# A minibinder against a Rap1a immunity protein domain

The target is the Rap1a immunity protein domain-containing protein from Rhizobiales bacterium GAS191: MKKALCAFFCLALASPIAAAQDIHSANYLLEGCRIVASGATPPDGQMFRATMCMGKLEAVVFFASSIDTPNRSCPPRGVPDSQVAKVVVAYLDQNPARLHQVFLGLAYEAVAKAWPCPAQ

The starting design is a 63-residue minibinder: MKTEKQKQIERLAKIVANKIKEDPEKYPFLESPGFEDALLFIIPGATKEDVEEIRRRTRELLK

Predicted structure:
């Protein structure tokens, strides 16, 4: 098998123009989180991003008080997913230079800033 | 001899089990991708196998 033939064939097969997005970045998830924040049913084209955002925010709330400082947080009991999303979206909108970072890191920061735990 | 990661695995399994005992409707979260994503972020150097160990210990504590 010739390396040149394999490279030519791989380039022809890989001609998709669209760049791959990091599905764990805040850049990818922000638009899904806007839909969660609105409380609306996601449009078909946004179902995946909205569902991923909601699942990650539920995880952030689930572990909120169980992670170490500085990102430890105490959200209100029973806080709606849409309210958590509003907090996170506002934080992301205020930090456009960081949107390439991992979404979960920024989400934990946002929730910790919004709902700090009482002093021990 | 336990490592710091092993101590966190044991602690987090107890925390997760207690939260599910308090609210059994949260049991499906244990099996979700969101559970894995969160734990890989929380535990420095965690692997997917470490997350599965937390799940296994949690299910044992829920018996």
């Amino acid at each position: 098998m010739k390396k040149a033939l394999c490279a030519f064939f791989c380039l022809a097969l890989a001609s998709p123009i669209a760049a791959a997005q990091d599905i764990h970045s805040a850049n990818y998830l922000l638009e899904g989180c806007r839909i969660v924040a609105s409380g609306a049913t996601p449009p078909d084209g946004q179902m995946f991003r909205a569902t991923m955002c909601m699942g990650k925010l539920e995880a952030v709330v689930f572990f909120a008080s169980s992670i170490d400082t500085p990102n430890r947080s105490c959200p209100p009991r029973g806080v709606p997913d849409s309210q958590v999303a509003k907090v996170v979206v506002a934080y992301l909108d205020q930090n456009p230079a960081r949107l390439h970072q991992v979404f979960l890191g920024l989400a934990y920061e946002a929730v910790a800033k919004a709902w700090p735990c009482p002093a021990q | 001899m336990k490592t710091e990661k092993q101590k966190q695995i044991e602690r987090l399994a107890k925390i997760v089990a207690n939260k599910i005992k308090e609210d059994p409707e949260k049991y499906p979260f244990l099996e979700s991708p969101g559970f894995e994503d969160a734990l890989l972020f929380i535990i420095p150097g965690a692997t997917k196998e470490d997350v599965e160990e937390i799940r296994r210990r949690t299910r044992e504590l829920l018996k």

The site is largely helical and hydrophobic. Binder helix 1 lies against target F62, F63 and S66, and helix 2 against target A59, F62 and F63. Helix 3 also meets target F63 and extends to K56, I67, L104, G105 and Y108.

All structures and effects on binding here come from computational prediction, not measurement. Each mutant is built on the best design so far, the baseline, and compared with it; a mutation is carried forward only if it ranks better.

## Helices 1 and 2 along target S66 and F62

R11Y replaces a binder helix 1 arginine that hydrogen bonds to the backbone of target S66. The mutant ranks far worse. The tyrosine only grazes S66, although binder F41 gains contact with target V102. A flexible, charged side chain may suit this polar edge better than a rigid ring.

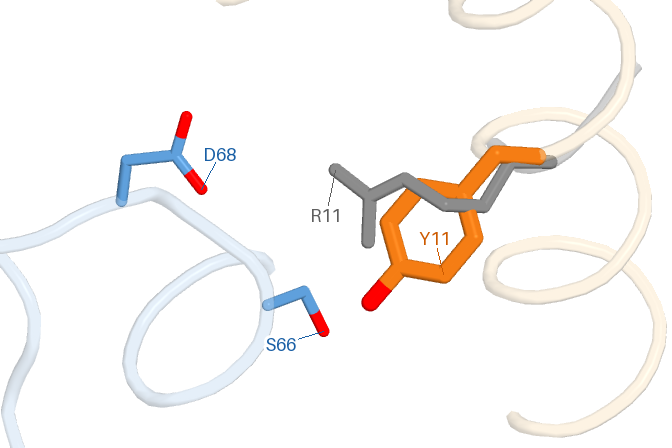
R11Y beside target S66 and D68, with the old side chain gray, the new one orange and target residues blue. The close-ups each come from a single predicted structure, whose polar contacts are dashed; the text counts only contacts that most of the models share.

In binder helix 2, K26F puts a ring where lysine lies against target F62. Predicted binding is much weaker. The phenylalanine still meets F62, but binder R11 loses its hydrogen bond to target S66, suggesting that accommodating the ring shifts the binder.

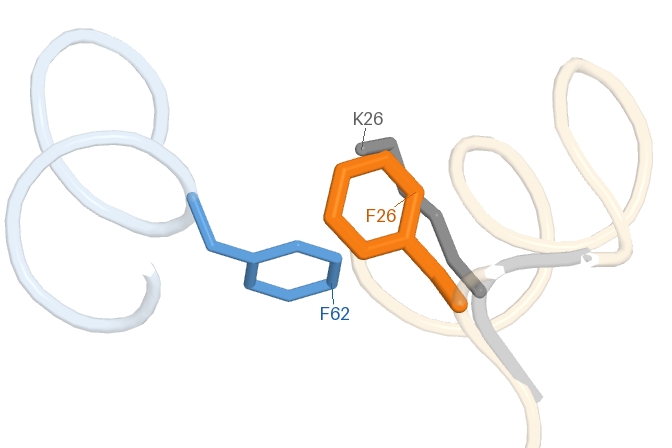
K26F beside target F62.

F29L trims another helix 2 residue, which rests on target A59, F62 and F63. The ranking is essentially unchanged, and F29 stays. Leucine keeps A59 and F62 while giving up F63, so the ring appears dispensable.

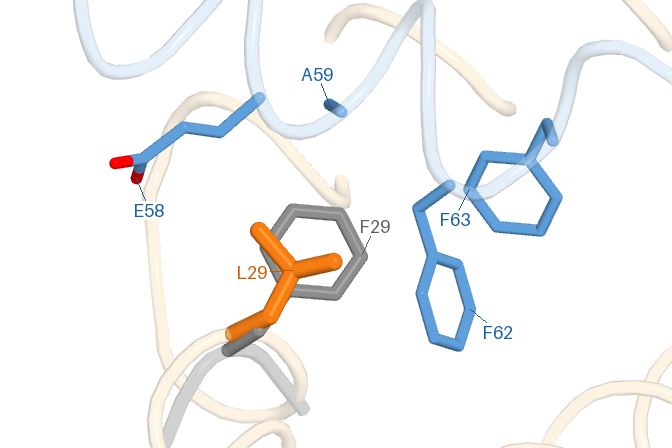
F29L with target E58, A59, F62 and F63.

## The helix 3 face and the polar edges

A38R introduces a long, charged side chain where a helix 3 alanine sits on target F63. It is predicted to diminish binding sharply. No reliable bound arrangement emerges, so there are no new contacts to inspect; plausibly, this hydrophobic spot cannot take both the bulk and the charge.

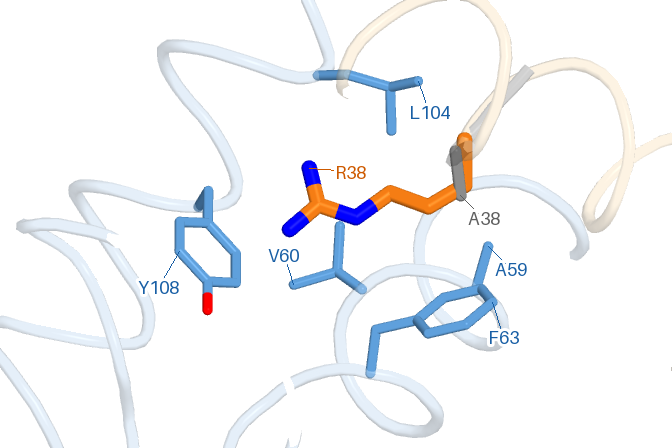
A38R with target A59, V60, F63, L104 and Y108.

One turn along, F41Y adds a hydroxyl to the binder ring that covers target L104, G105 and Y108. The mutant ranks level with the baseline. Tyrosine keeps those contacts and reaches target V102, while binder I42 loses target Y108. Either ring seems able to cover this patch.

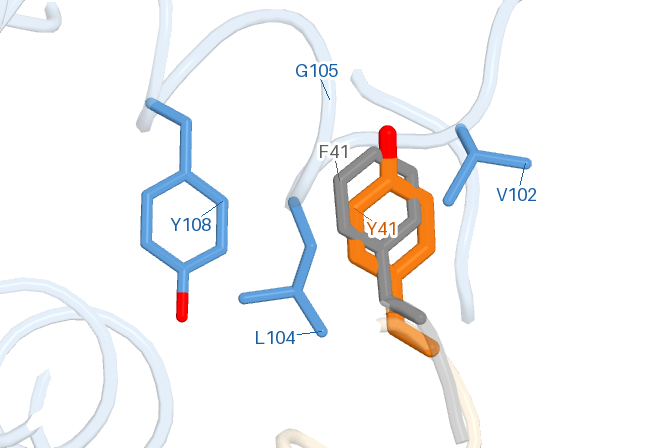
F41Y with target V102, L104, G105 and Y108.

Back on helix 1, R11T exchanges the arginine bonded to the target S66 backbone for a short polar residue. It underperforms in silico. Threonine makes no lasting contact with the target, though binder F41 picks up target V102. Polarity without reach is apparently not enough.

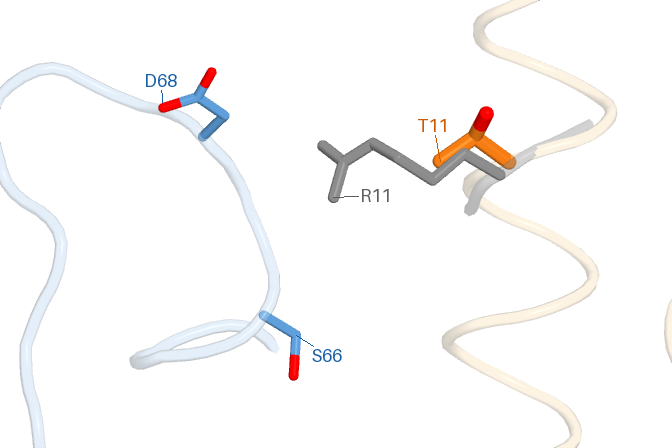
R11T near target S66 and D68.

D37A removes the helix 3 carboxylate that forms a salt bridge with target K56. Predicted binding is about the same. Alanine just brushes target K56 and L104. The bridge probably adds little, as is common when water competes for both charges.

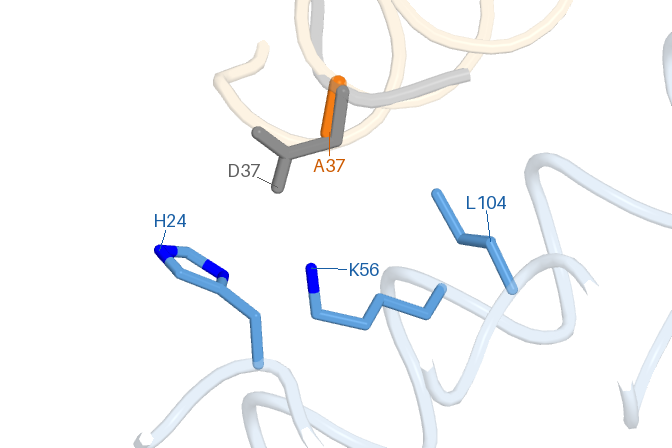
D37A with target H24, K56 and L104.

A38W swaps the small methyl group on target F63 for an indole. This is expected to hurt. Tryptophan touches target A59, V60, F63, I67 and L104, and new contacts appear elsewhere, but binder R11, F41 and I42 lose their respective contacts with target S66, Y108 and F63. The indole likely wedges its neighbors out of place.

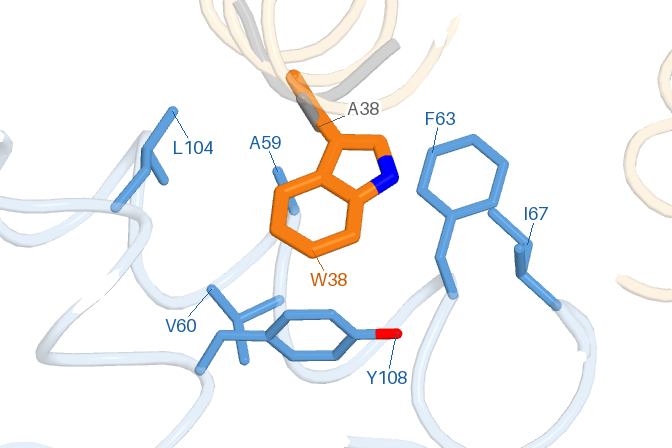
A38W among target A59, V60, F63, I67, L104 and Y108.

F41K puts a positive charge in place of the binder ring on target L104, G105 and Y108. The mutant ranks far worse, and the binder can no longer be placed with confidence. Lysine is presumably a poor cover for this largely nonpolar surface.

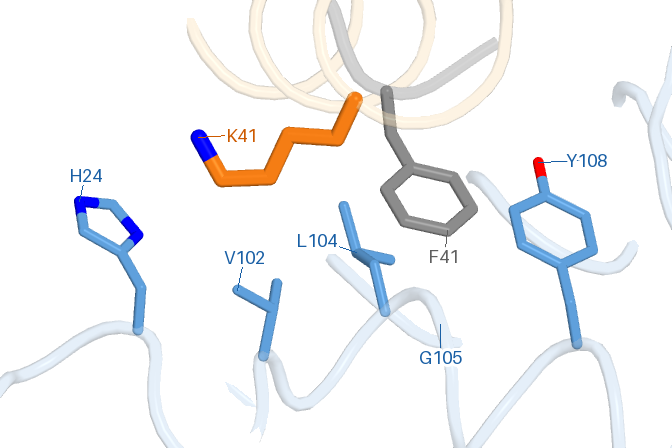
F41K with target H24, V102, L104, G105 and Y108.

F41E gives the opposite charge to the same position over target L104, G105 and Y108. Predicted binding is weaker. Glutamate keeps those partners, while binder L12 gains target I67 and binder R11 loses its hydrogen bond. Since both charges fare badly, the patch seems to prefer a neutral ring.

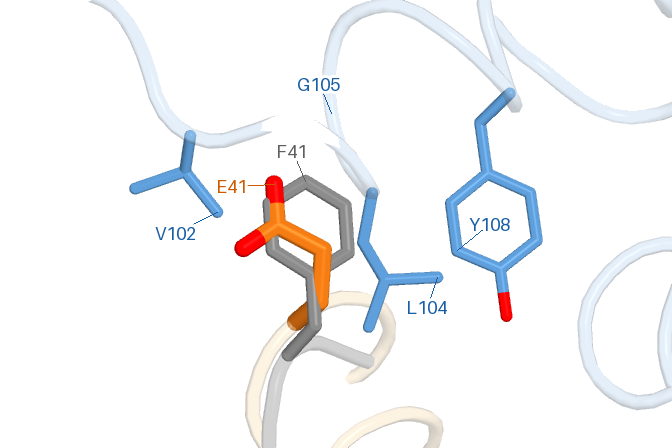
F41E with target V102, L104, G105 and Y108.

A38V adds two methyl groups to the binder alanine on target F63. It is predicted to boost binding and becomes the baseline. Valine contacts target A59, F63, L104 and Y108, and binder F41 gains target V102. Set beside arginine and tryptophan, it suggests a small hydrophobic hollow that alanine underfills and valine occupies without crowding.

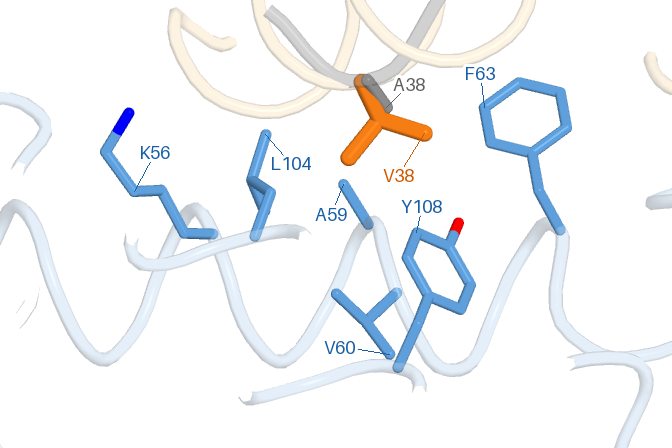
A38V among target K56, A59, V60, F63, L104 and Y108.

## Around target F62 and F63

With V38 in place, I42A shortens the helix 3 isoleucine that lies against target F63, I67 and Y108. The mutant underperforms badly in silico. Alanine retains only I67, and binder L12 also comes off target F63. The isoleucine's bulk probably seals this side of the hydrophobic core.

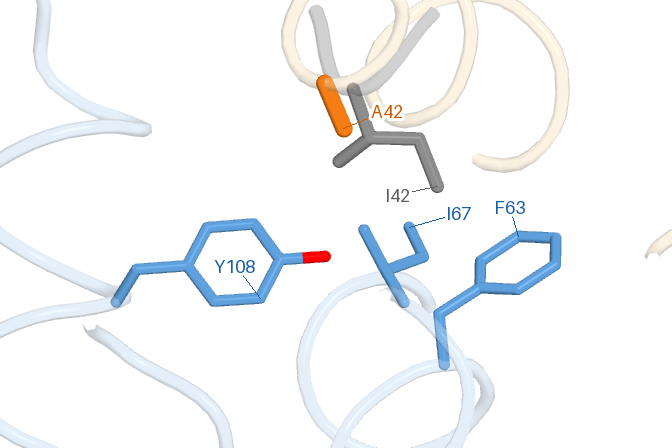
I42A with target F63, I67 and Y108.

F35Y adds a hydroxyl to another helix 3 residue touching target F63. The ranking hardly moves, and F35 is retained. Tyrosine makes the same contact, so its hydroxyl appears to be tolerated without contributing much.

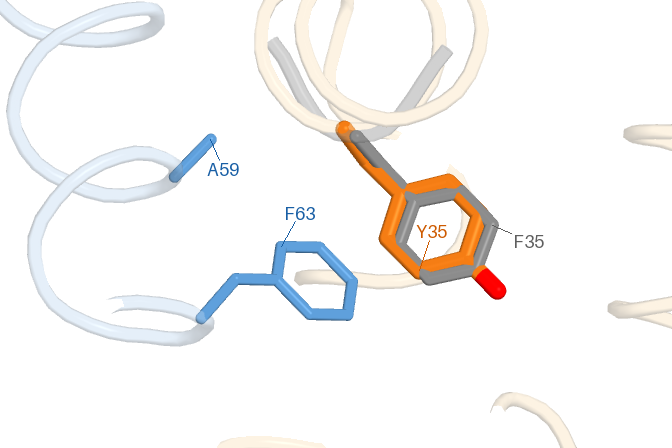
F35Y beside target A59 and F63.

In helix 1, V16G removes a side chain that rests on target F62 and F63. It is predicted to diminish binding. Glycine scarcely reaches F62, and binder K19 loses its hydrogen bond to that residue's backbone. Having no side chain at all may both empty the contact and loosen the helix.

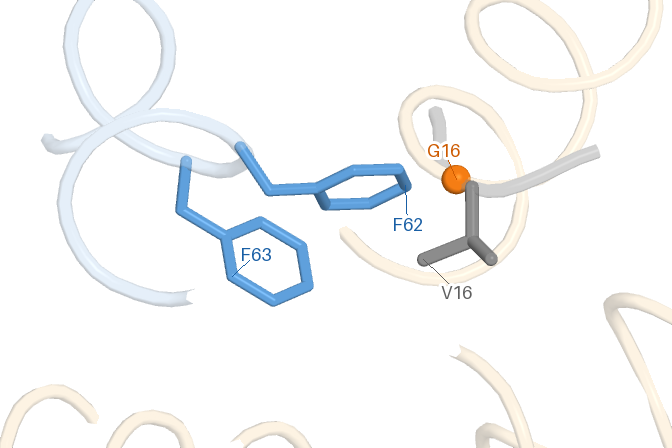
V16G beside target F62 and F63.

## Helices 1 and 2 from target E58 to D68

R11Y is now made on the V38 baseline, where the arginine only skims target S66. The mutant ranks worse. Tyrosine skims S66 too, and binder K19 loses its bond to the target F62 backbone. Arginine is thus preferred even without its own hydrogen bond, for reasons its direct contacts do not explain.

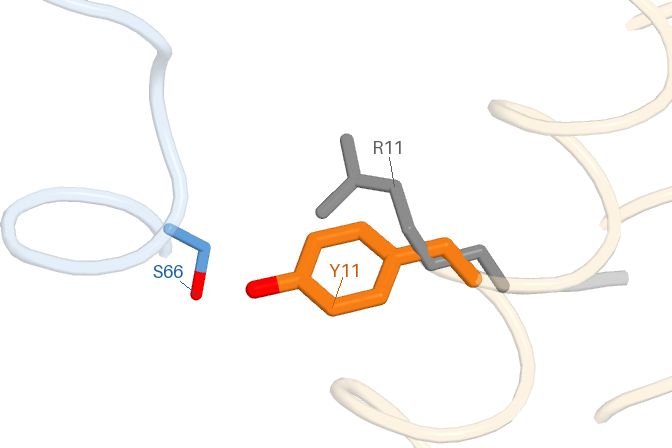
R11Y beside target S66.

F29L also returns on this baseline, replacing the binder ring on target A59, F62 and F63. It outperforms in silico and is carried forward with A38V. Leucine lies against target E58, A59 and F62. The same mutation is neutral alongside A38, so its value seems to depend on V38, perhaps because both residues pack around target A59.

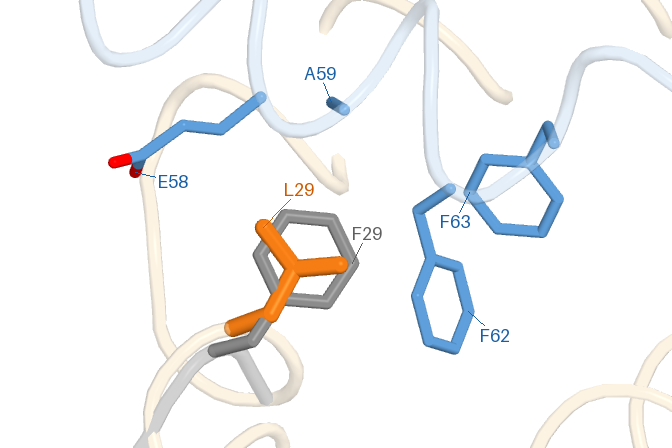
F29L with target E58, A59, F62 and F63.

Q8R lengthens and charges a helix 1 residue in marginal contact with target D68. Predicted binding is effectively unchanged, so Q8 stays. Binder R8 and R11 both form salt bridges to D68, but the backbone hydrogen bonds from binder R11 and K19 disappear, as does binder I15's contact with target S66. The gains and losses may simply cancel.

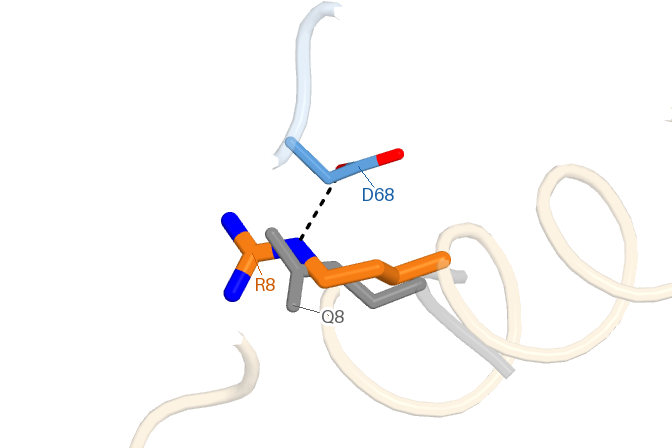
Q8R beside target D68.

## The flanks of the target's phenylalanine pair

F35W enlarges the helix 3 ring that sits against target F63. The mutation is expected to hurt. Tryptophan still touches F63, but binder L29 parts from target E58 and A59, and binder K19 loses its hydrogen bond. Unlike tyrosine, the wider indole likely displaces its neighbors.

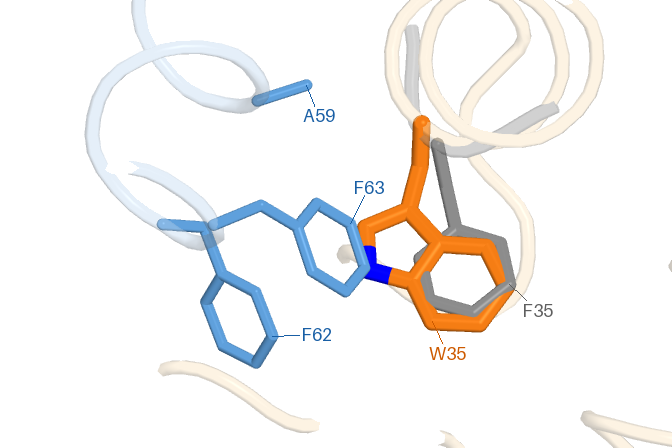
F35W with target A59, F62 and F63.

V16S puts a small polar residue in place of the helix 1 valine on target F62 and F63. The mutant ranks better and becomes the baseline. Serine keeps only F62, and binder I20 now packs against that ring too. A smaller side chain may let the helix settle closer while preserving a contact that glycine cannot, although glycine was tested before F29L was adopted.

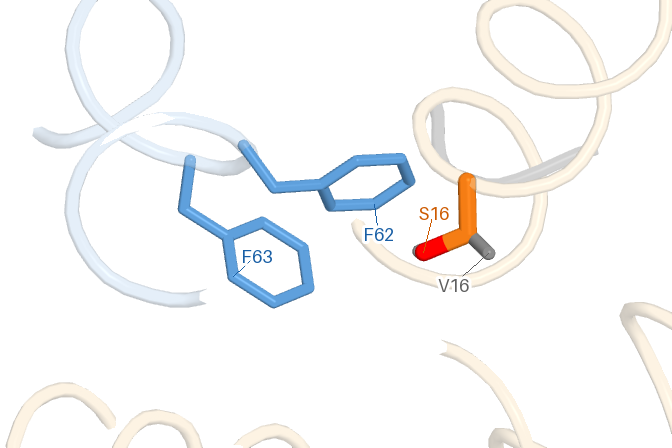
V16S beside target F62 and F63.

## The interface as a whole

The best design combines A38V, F29L and V16S, ranks far better than the start and has a confidently predicted interface.

Its sequence is: MKTEKQKQIERLAKISANKIKEDPEKYPLLESPGFEDVLLFIIPGATKEDVEEIRRRTRELLK

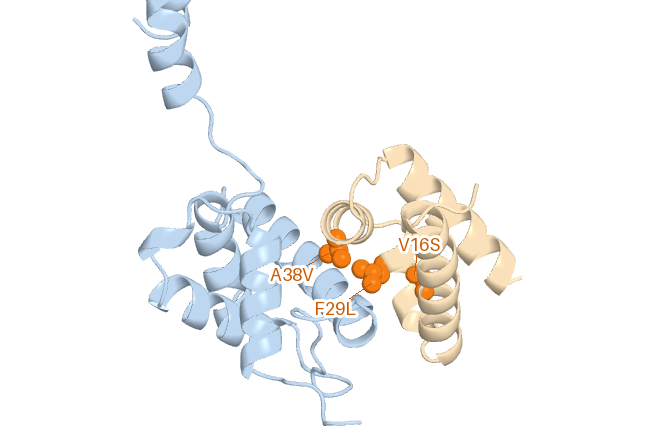
The final complex, with the target pale blue, the binder pale orange and side chains that differ from the start as orange spheres.

The predictions favor a binder that surrounds target F62 and F63 with closely fitted side chains. On helix 3, that means a small branched hydrophobe at 38, isoleucine's bulk at 42, and phenylalanine or tyrosine at 35, with binder L12 and L39 also lining target F63. Position 41 calls for a neutral aromatic ring over target V102, L104, G105 and Y108.

Around target F62, the predictions favor leucine at binder position 29 once V38 is present, serine at 16 in that same setting, and lysine over phenylalanine at 26. At the polar edge, arginine is the best residue tried at 11, whereas removing the salt bridge to target K56 or adding bridges to target D68 makes little predicted difference.

The changes to avoid, by these calculations, are charge at binder position 41, arginine at 38, tryptophan at 35 or 38, alanine at 42 and glycine at 16. Added contacts do not by themselves improve predicted binding; what appears to count is a side chain that fits its space and leaves its neighbors well seated.